The target is a transcriptional regulator with an XRE-family HTH domain, from Planctomycetota.

Target sequence, possibly one domain of the protein: MKQVDVKAKFGQRLRDIRNQMGWSQEHLAAVVGLDRSYVGGVERGERNISIENICKLAEALEINPAVLFEQWGT

Starting antibody Fv, with the heavy chain (HC) and light chain (LC) each numbered sequentially: VH: EVQLQQSGAELVRPGASVKLSCTASGFTDPFGQAHWVKQRPEQGLEWIGRIITLISKTEYDPSFQGKATITADTSSNTAYLELSSLTSEDTAVYYCTRGDEESPNIMQYWGQGTSVTVSS VL: DIQMTQSPASLSASVGETVTITCRASGNIGSKLAWYQQKQGKSPQLLVYNANNLADGVPSRFSGSGSGTQYSLKINSLQPEDFGSYYCQHFPLSTPYTFGGGTKLEVK

Here is the predicted structure of the unmutated complex.
Amino acid sequence: MKQVDVKAKFGQRLRDIRNQMGWSQEHLAAVVGLDRSYVGGVERGERNISIENICKLAEALEINPAVLFEQWGT
Amino acid sequence: EVQLQQSGAELVRPGASVKLSCTASGFTDPFGQAHWVKQRPEQGLEWIGRIITLISKTEYDPSFQGKATITADTSSNTAYLELSSLTSEDTAVYYCTRGDEESPNIMQYWGQGTSVTVSS
Amino acid sequence: DIQMTQSPASLSASVGETVTITCRASGNIGSKLAWYQQKQGKSPQLLVYNANNLADGVPSRFSGSGSGTQYSLKINSLQPEDFGSYYCQHFPLSTPYTFGGGTKLEVK
Repeated sequence: MKQVDVKAKFGQRLRDIRNQMGWSQEHLAAVVGLDRSYVGGVERGERNISIENICKLAEALEINPAVLFEQWGT
Repeated sequence: EVQLQQSGAELVRPGASVKLSCTASGFTDPFGQAHWVKQRPEQGLEWIGRIITLISKTEYDPSFQGKATITADTSSNTAYLELSSLTSEDTAVYYCTRGDEESPNIMQYWGQGTSVTVSS
Repeated sequence: DIQMTQSPASLSASVGETVTITCRASGNIGSKLAWYQQKQGKSPQLLVYNANNLADGVPSRFSGSGSGTQYSLKINSLQPEDFGSYYCQHFPLSTPYTFGGGTKLEVK
């Protein structure tokens, strides 16, 4: 894997998944129990998301947390 | 221009399985969600389930759990519906549907339908 | 899960009349409701989404309305091509999706 900004890669993956589900940032935030601004910051790569919040996102999306780390573009 | 082309009619025996396909053409965006809908003769529409293709996540109506399996192959823009342990209750037309990138949850586009007839 | 009750089950009308079809949800669906038209032997076609937005290419004589648990599809000045079946559908952000039982619109 190239040395890349992992927060940006994670954020893009999360955004792509959310968009395919047809969810707004506000809806995702509500389901997870996080602020919309926090979710937006994560998607823009501005936040170093904790492993606990990664797992909360995965639970809300009903996916394995590992899916959030797949297809980080080559 | 845009089209969802479904596989041809199926005549199958009880207890068998069948796999139906739905191929998208003319769209500028790949499948985001693919949905399948059942319509028994002279009856209404039933939602079977969907796949969210980026993550291969499937969701089903509880009445189709164990009956239906939805998969997709994004490289060929094709979604599939497999029906197992067929009975006469499975005799129906099956439609695939999709939305677009802006509205992936809405059934904007429909295939022509595939007739499945289960008979001995 | 949300149940969708559509009425009437069938309706006879003449060309030029105005008809209204209703759909009641068992709980608040937040205007996440679509209407489809299905002509005999054809695939369904989207008419309305989000309760009141006409899909592309749908004539302005069709209109959707409602909120909460009560929704309607209105067809003004019925045309010969409007006869067929109509279905409402709840399309939540989560699953499952639920169709109404349908309304068959027949020429009188």

The structures and effects described here are computed rather than measured, and real binding may differ.

## Step 1: HC 57

The first mutation was K to Y at position 57, in HC CDR2. The lysine packed against the target's E62, formed a salt bridge with it and hydrogen-bonded to the backbone of L61.

For this variant, the predicted affinity declined sharply. No reliable binding pose emerged, and the starting design remained the running best. Tyrosine has no positive charge, so losing the salt bridge was a likely cause.

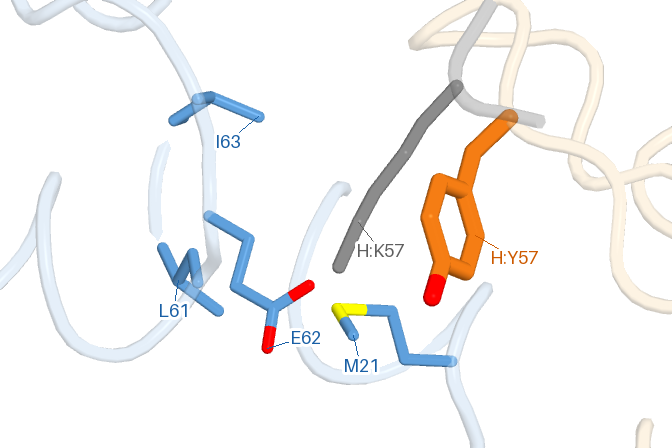
HC K to Y at position 57 near target M21, L61, E62 and I63, with the old side chain in gray, the new one in orange and target residues in blue. These views use one predicted model apiece and draw its polar contacts as dashes; a bond that most other predictions lack is treated as absent in the text.

## Step 2: HC 55, 57 and 59

HC CDR2 took I to K at position 55, K to N at 57 and E to D at 59. I55 rested on the target's I17 and V67, while K57 and E59 both lay by its E62.

Modelled with the target, the variant seemed a much weaker binder. Its placement was too uncertain to read contacts from. Putting a charge against hydrophobic residues or removing the salt bridge could each have been responsible.

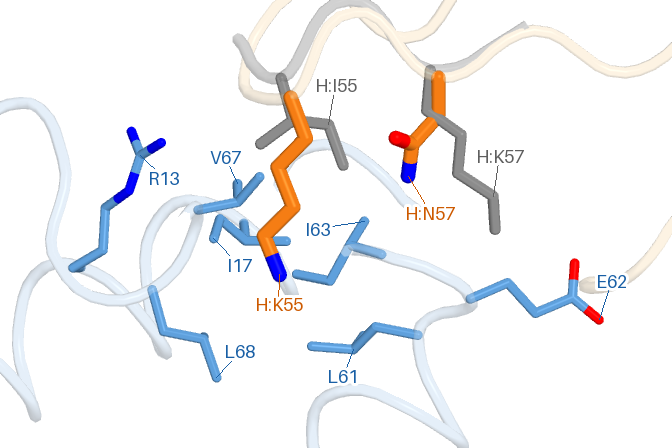
HC I to K at position 55 and K to N at 57, overlaid on the earlier pose near target I17, E62 and V67.

## Step 3: HC 59

Next came E to N at HC position 59 alone. The glutamate held its negative charge close to that of the target's E62.

Computationally, this binder compared favorably with the running best, and replaced it. N59 only grazed E62. Relief of charge repulsion probably explained the gain, which came even though HC K57 and N105 lost their hydrogen bonds to the target's backbone.

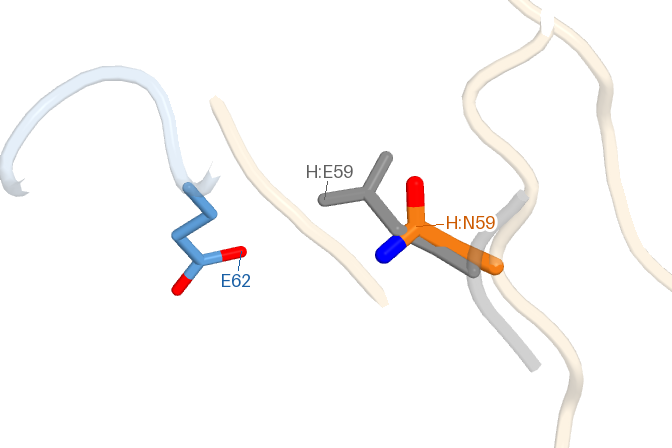
HC E to N at position 59, beside target E62.

## Step 4: HC 32 and LC 93

This step paired G to V at HC position 32, in CDR1, with L to F at LC position 93, in CDR3. The glycine brushed the target's Q20. The leucine lay against the target's W23 and H27, its backbone hydrogen-bonded to W23.

The modelled interaction was weakened. F93 kept the leucine's contacts and V32 packed against Q20, but HC Q33 lost its hydrogen bond to the backbone of target M21. Valine may have disturbed a loop shape that glycine allowed, though neither mutation was tested alone.

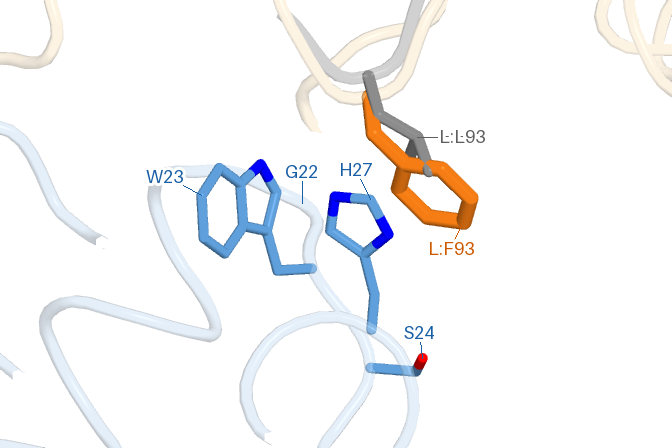
LC L to F at position 93, with target G22, W23, S24 and H27.

## Step 5: HC 31 and 53

The HC mutations were F to H at position 31 and T to S at 53. Both old residues touched the target's Q20 only lightly.

The predicted affinity declined. H31 still grazed Q20, while S53 made no lasting contact. Around Q20, HC D29 and G32 gained hydrogen bonds, but HC L54 lost one and HC P104 lost its packing. This reshuffling did not clearly explain the decline.

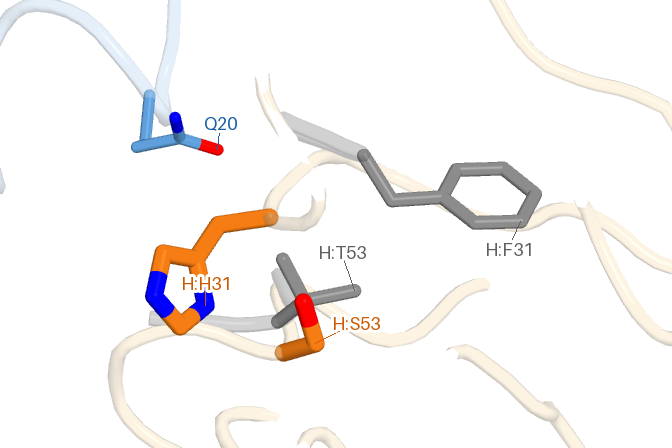
HC F to H at position 31 and T to S at 53, near target Q20.

## Step 6: HC 52 and 104, LC 93

This variant combined I to V at HC position 52, P to V at HC 104 and L to Y at LC 93. On the target, I52 touched Q20 and M21, P104 touched Q20 and G22, and L93 lay against W23 and H27.

In the modelled complex it appeared to be a stronger binder, and it became the running best. Both valines packed on Q20 alone, and Y93 kept the leucine's contacts. HC K57 now also leaned on target M21, while HC L54 lost its backbone hydrogen bond to Q20. An aromatic ring may suit the W23 and H27 surface, but phenylalanine had been part of a setback in step 4, and no single mutation could be credited.

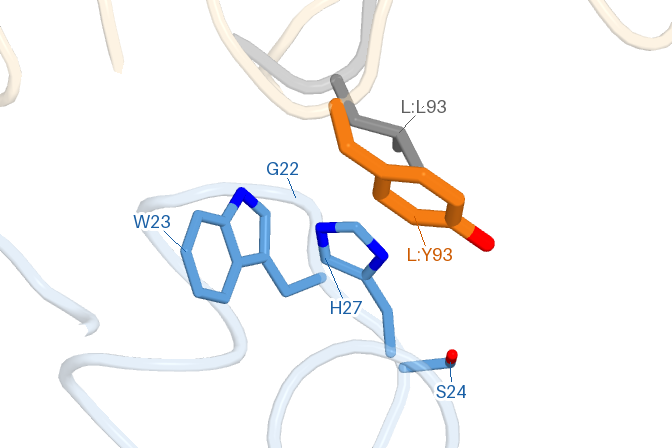
LC L to Y at position 93, with target G22, W23, S24 and H27.

## Step 7: HC 59 and LC 94

The mutations were N to D at HC position 59 and S to E at LC position 94. N59 skimmed the target's E62, and S94 had no stable contact.

Computationally, the pair bound more favorably than the running best, and both were carried forward. E94 packed against target W23 and hydrogen-bonded to H27. LC Y93 added contact with target G22, and the HC G32 backbone bonded to Q20. D59 put a negative charge back near E62, so the glutamate's new contacts seemed the likelier source of the gain.

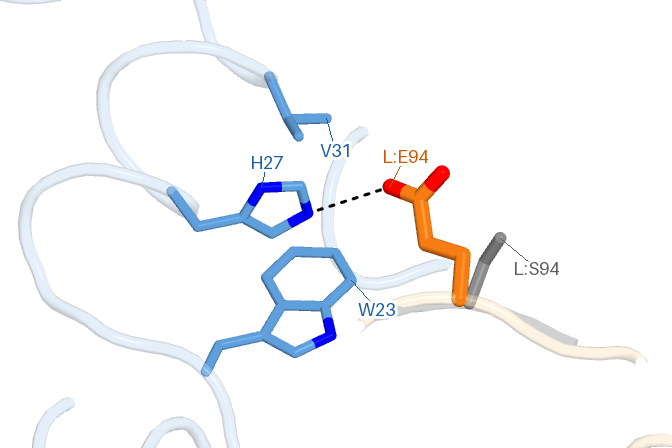
LC S to E at position 94, with target W23, H27 and V31.

## Step 8: HC 31, 32 and 104

The HC took F to Y at position 31, G to S at 32 and V to Y at 104. All met the target's Q20: F31 glancingly, G32 through a backbone hydrogen bond and V104 by packing.

The predicted interaction was weakened. Yet S32 kept the hydrogen bond, Y31 brushed target Q20 and Q71, and Y104 covered N19 as well as Q20. The contacts offered no clear reason, and touching more of the target did not help.

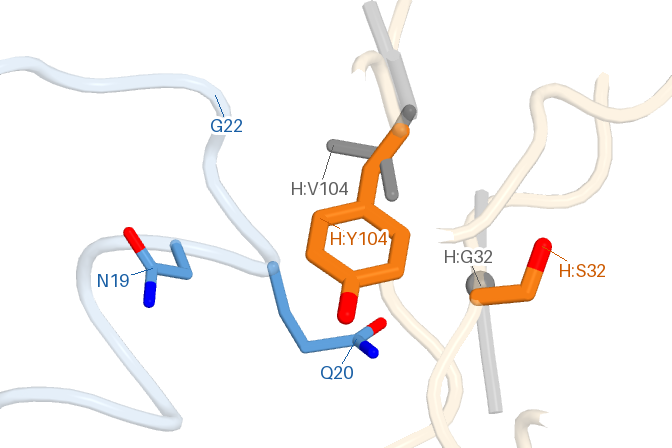
HC V to Y at position 104 and G to S at 32, near target N19, Q20 and G22.

## Step 9: HC 100, 103 and 108

HC CDR3 received D to E at position 100, S to R at 103 and Q to A at 108. None of the old residues had steady contact with the target.

The predicted affinity held roughly steady, and the running best was kept. The new side chains also stayed clear of the target, which probably explained the indifference.

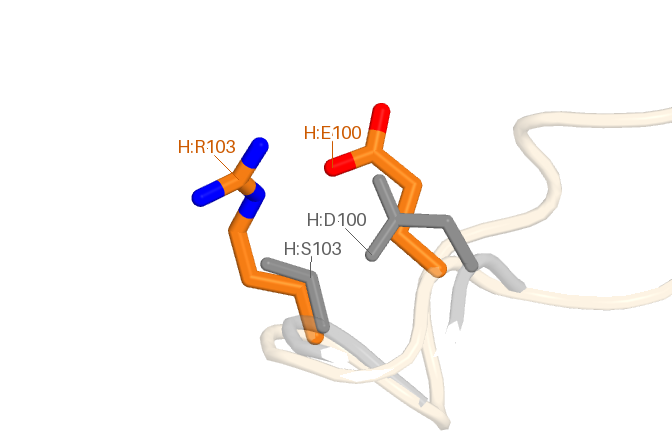
HC D to E at position 100 and S to R at 103, with no target residue close enough to draw.

## Step 10: HC 57 and 104

K to Y at HC position 57 returned, now with V to I at HC 104. K57 packed on the target's M21 and E62 and held the salt bridge, while V104 lay against Q20.

The modelled variant looked like a far weaker binder, with no dependable pose. Since the tyrosine alone had done the same in step 1, it was the main suspect.

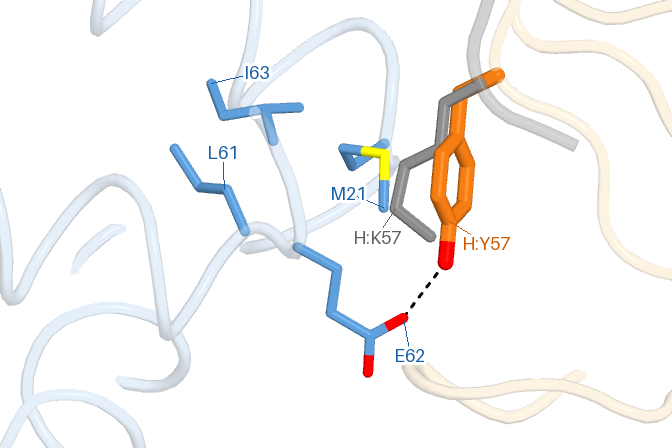
HC K to Y at position 57, near target M21, L61, E62 and I63.

## Step 11: HC 107 and LC 91

Each CDR3 changed, with M to F at HC position 107 and F to A at LC position 91. Neither old residue made lasting contact with the target.

Computationally, this binder compared very unfavorably with the running best. The new residues made no contact either. HC V52 regained target M21, and a backbone hydrogen bond to Q20 passed from HC G32 to L54. These shifts hardly explained so large a loss, but the mutations may have upset the packing that supports the loops.

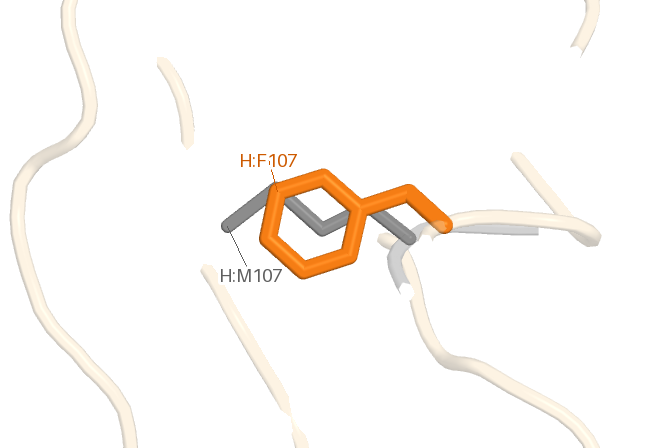
HC M to F at position 107, with no target residue within drawing range.

## Step 12: HC 55

The only mutation was I to M at HC position 55, where isoleucine sat against the target's I17 and V67.

The predicted interaction was greatly weakened. The variant could not be placed on the target with confidence. Methionine is also hydrophobic, but longer and more flexible, which suggested that this patch needed isoleucine's compact, branched shape.

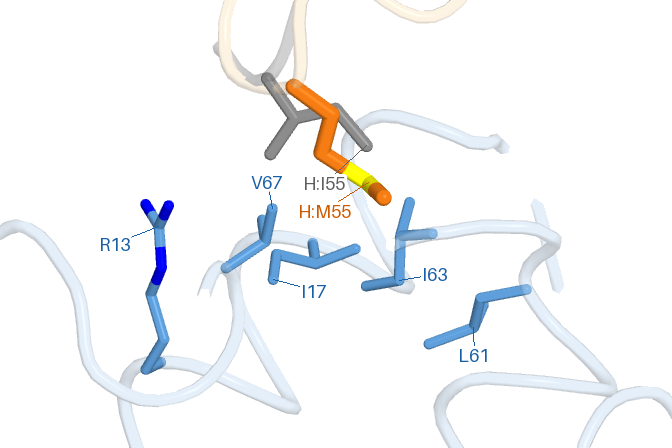
HC I to M at position 55, overlaid on the earlier pose near target I17, I63 and V67.

## Step 13: LC 92

This step changed P to G at LC position 92. The proline had no steady target contact but directly preceded Y93 and E94.

The predicted affinity declined. G92 made no contact either. HC V52 picked up target M21, but HC G32 and Q33 lost hydrogen bonds to Q20 and M21 respectively, and HC V104 came off Q20. Proline's rigidity may have helped hold the binder in position.

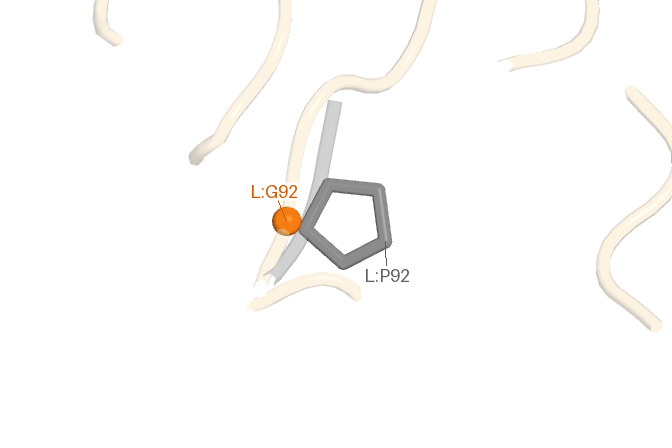
LC P to G at position 92, with no target residue near enough to show.

## Step 14: HC 32 and 52, LC 94

The mutations were G to Y at HC position 32, V to P at HC 52 and E to Y at LC 94. G32 and V52 met the target's Q20, while E94 engaged its W23 and H27.

Modelled in complex, the variant seemed a much weaker binder. No trustworthy pose was found. Bulk at 32, a constrained backbone at 52 and loss of the glutamate were all plausible causes.

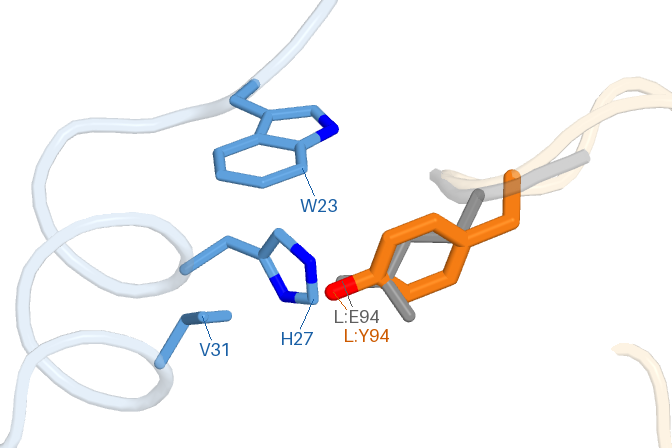
LC E to Y at position 94, with target W23, H27 and V31.

## Step 15: HC 57 and LC 93

Here K to H at HC position 57 joined Y to L at LC position 93. K57 held the salt bridge to target E62. Y93 covered the target's G22, W23 and H27 and hydrogen-bonded to W23 and S24.

Computationally, this binder fared far worse than the running best, and its pose was unresolved. Histidine is shorter than lysine and mostly neutral, so it probably could not sustain the salt bridge. Losing the tyrosine may have added to the cost.

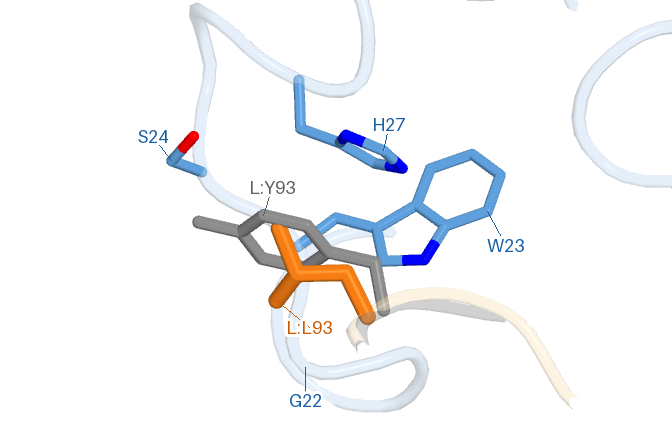
LC Y to L at position 93, with target G22, W23, S24 and H27.

## Step 16: HC 57

K to D at HC position 57 reversed the charge of the residue that lay on target M21 and paired with E62.

The modelled interaction was severely weakened, leaving no credible pose. Aspartate would be expected to repel E62. Like tyrosine, asparagine and histidine before it, it lacked lysine's long, positively charged side chain.

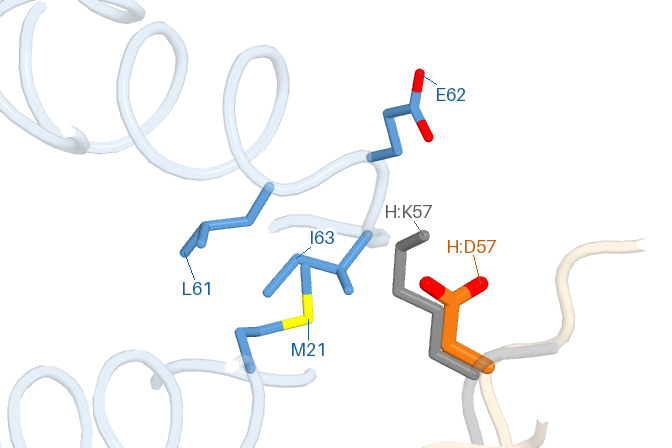
HC K to D at position 57, overlaid on the earlier pose near target M21, L61, E62 and I63.

## Step 17: LC 94

The mutation was E to A at LC position 94, where glutamate packed on the target's W23 and hydrogen-bonded to H27.

The predicted affinity declined. A94 had no stable contact, and the hydrogen bonds from LC Y93 to target S24 and from HC G32 to Q20 also disappeared. This single change supported the idea that the glutamate's reach and polar tip had helped in step 7.

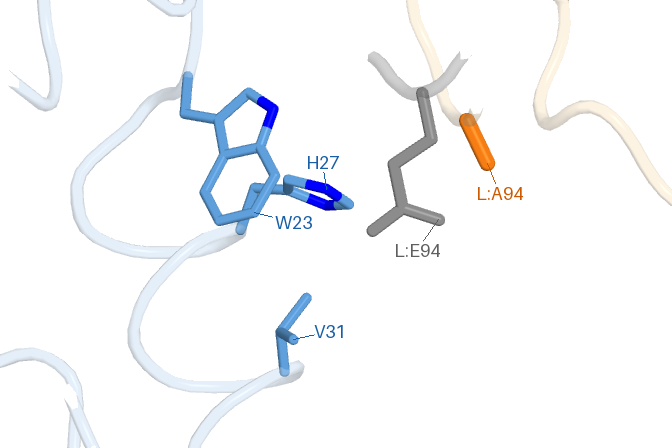
LC E to A at position 94, with target W23, H27 and V31.

## Step 18: HC 103, LC 93 and 94

S to E at HC position 103 came with Y to L at LC 93 and E to S at LC 94. S103 had no steady contact, while Y93 and E94 together gripped the target around W23 and H27.

In the model, the variant appeared to be a far weaker binder. L93 touched only H27, and neither S94 nor E103 held any contact. HC G32 and V104 lost their hold on target Q20, despite gains by HC V52, L54 and I55. Losing the LC grip on W23 was the likeliest cause.

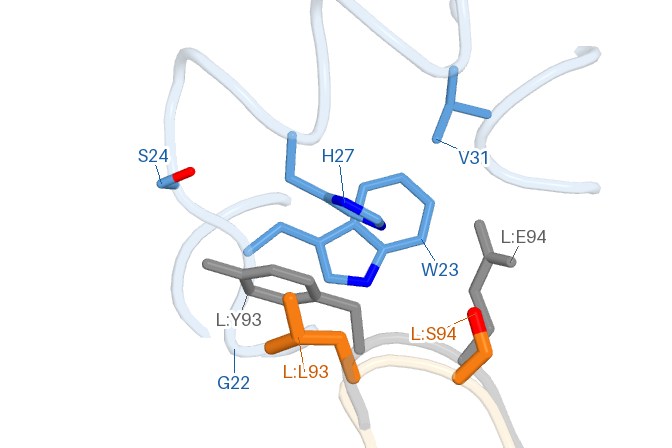
LC Y to L at position 93 and E to S at 94, with target G22, W23, S24, H27 and V31.

## The overall best design

The design from step 7 was the best overall, predicted to bind far better than the start, though its interface was modelled with only moderate confidence. It carried I to V at HC position 52, E to D at HC 59, P to V at HC 104, L to Y at LC 93 and S to E at LC 94.

Final sequence: VH: EVQLQQSGAELVRPGASVKLSCTASGFTDPFGQAHWVKQRPEQGLEWIGRIVTLISKTDYDPSFQGKATITADTSSNTAYLELSSLTSEDTAVYYCTRGDEESVNIMQYWGQGTSVTVSS VL: DIQMTQSPASLSASVGETVTITCRASGNIGSKLAWYQQKQGKSPQLLVYNANNLADGVPSRFSGSGSGTQYSLKINSLQPEDFGSYYCQHFPYETPYTFGGGTKLEVK

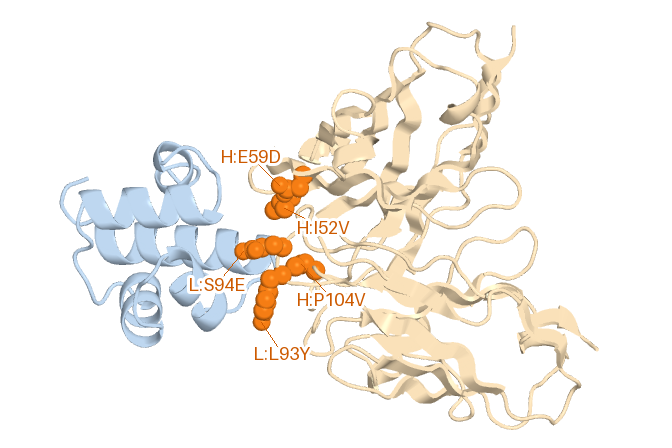
The whole final complex, with the target in pale blue, the binder in pale orange and side chains that differ from the start as orange spheres.

## What this target wants

The predictions favored lysine at HC 57, paired with target E62, and isoleucine at HC 55, against target I17 and V67. Every variant that replaced either lost a dependable pose. Beside E62, neutral asparagine at HC 59 did better than glutamate, although the best design tolerated aspartate.

Around target Q20 and M21, the favored arrangement used hydrogen bonds from HC G32 and Q33, with aliphatic packing from HC V52, L54 and V104. At target W23 and H27, it used an aromatic tyrosine at LC 93 and a long, hydrogen-bonding glutamate at LC 94.

The predictions argued against shortening LC 94 or replacing the proline at LC 92 with glycine. They also counselled caution with any side chain at HC 32 and with changing HC M107 and LC F91, though these were only tested in combinations. Even residues that did not touch the target could matter to the modelled fit.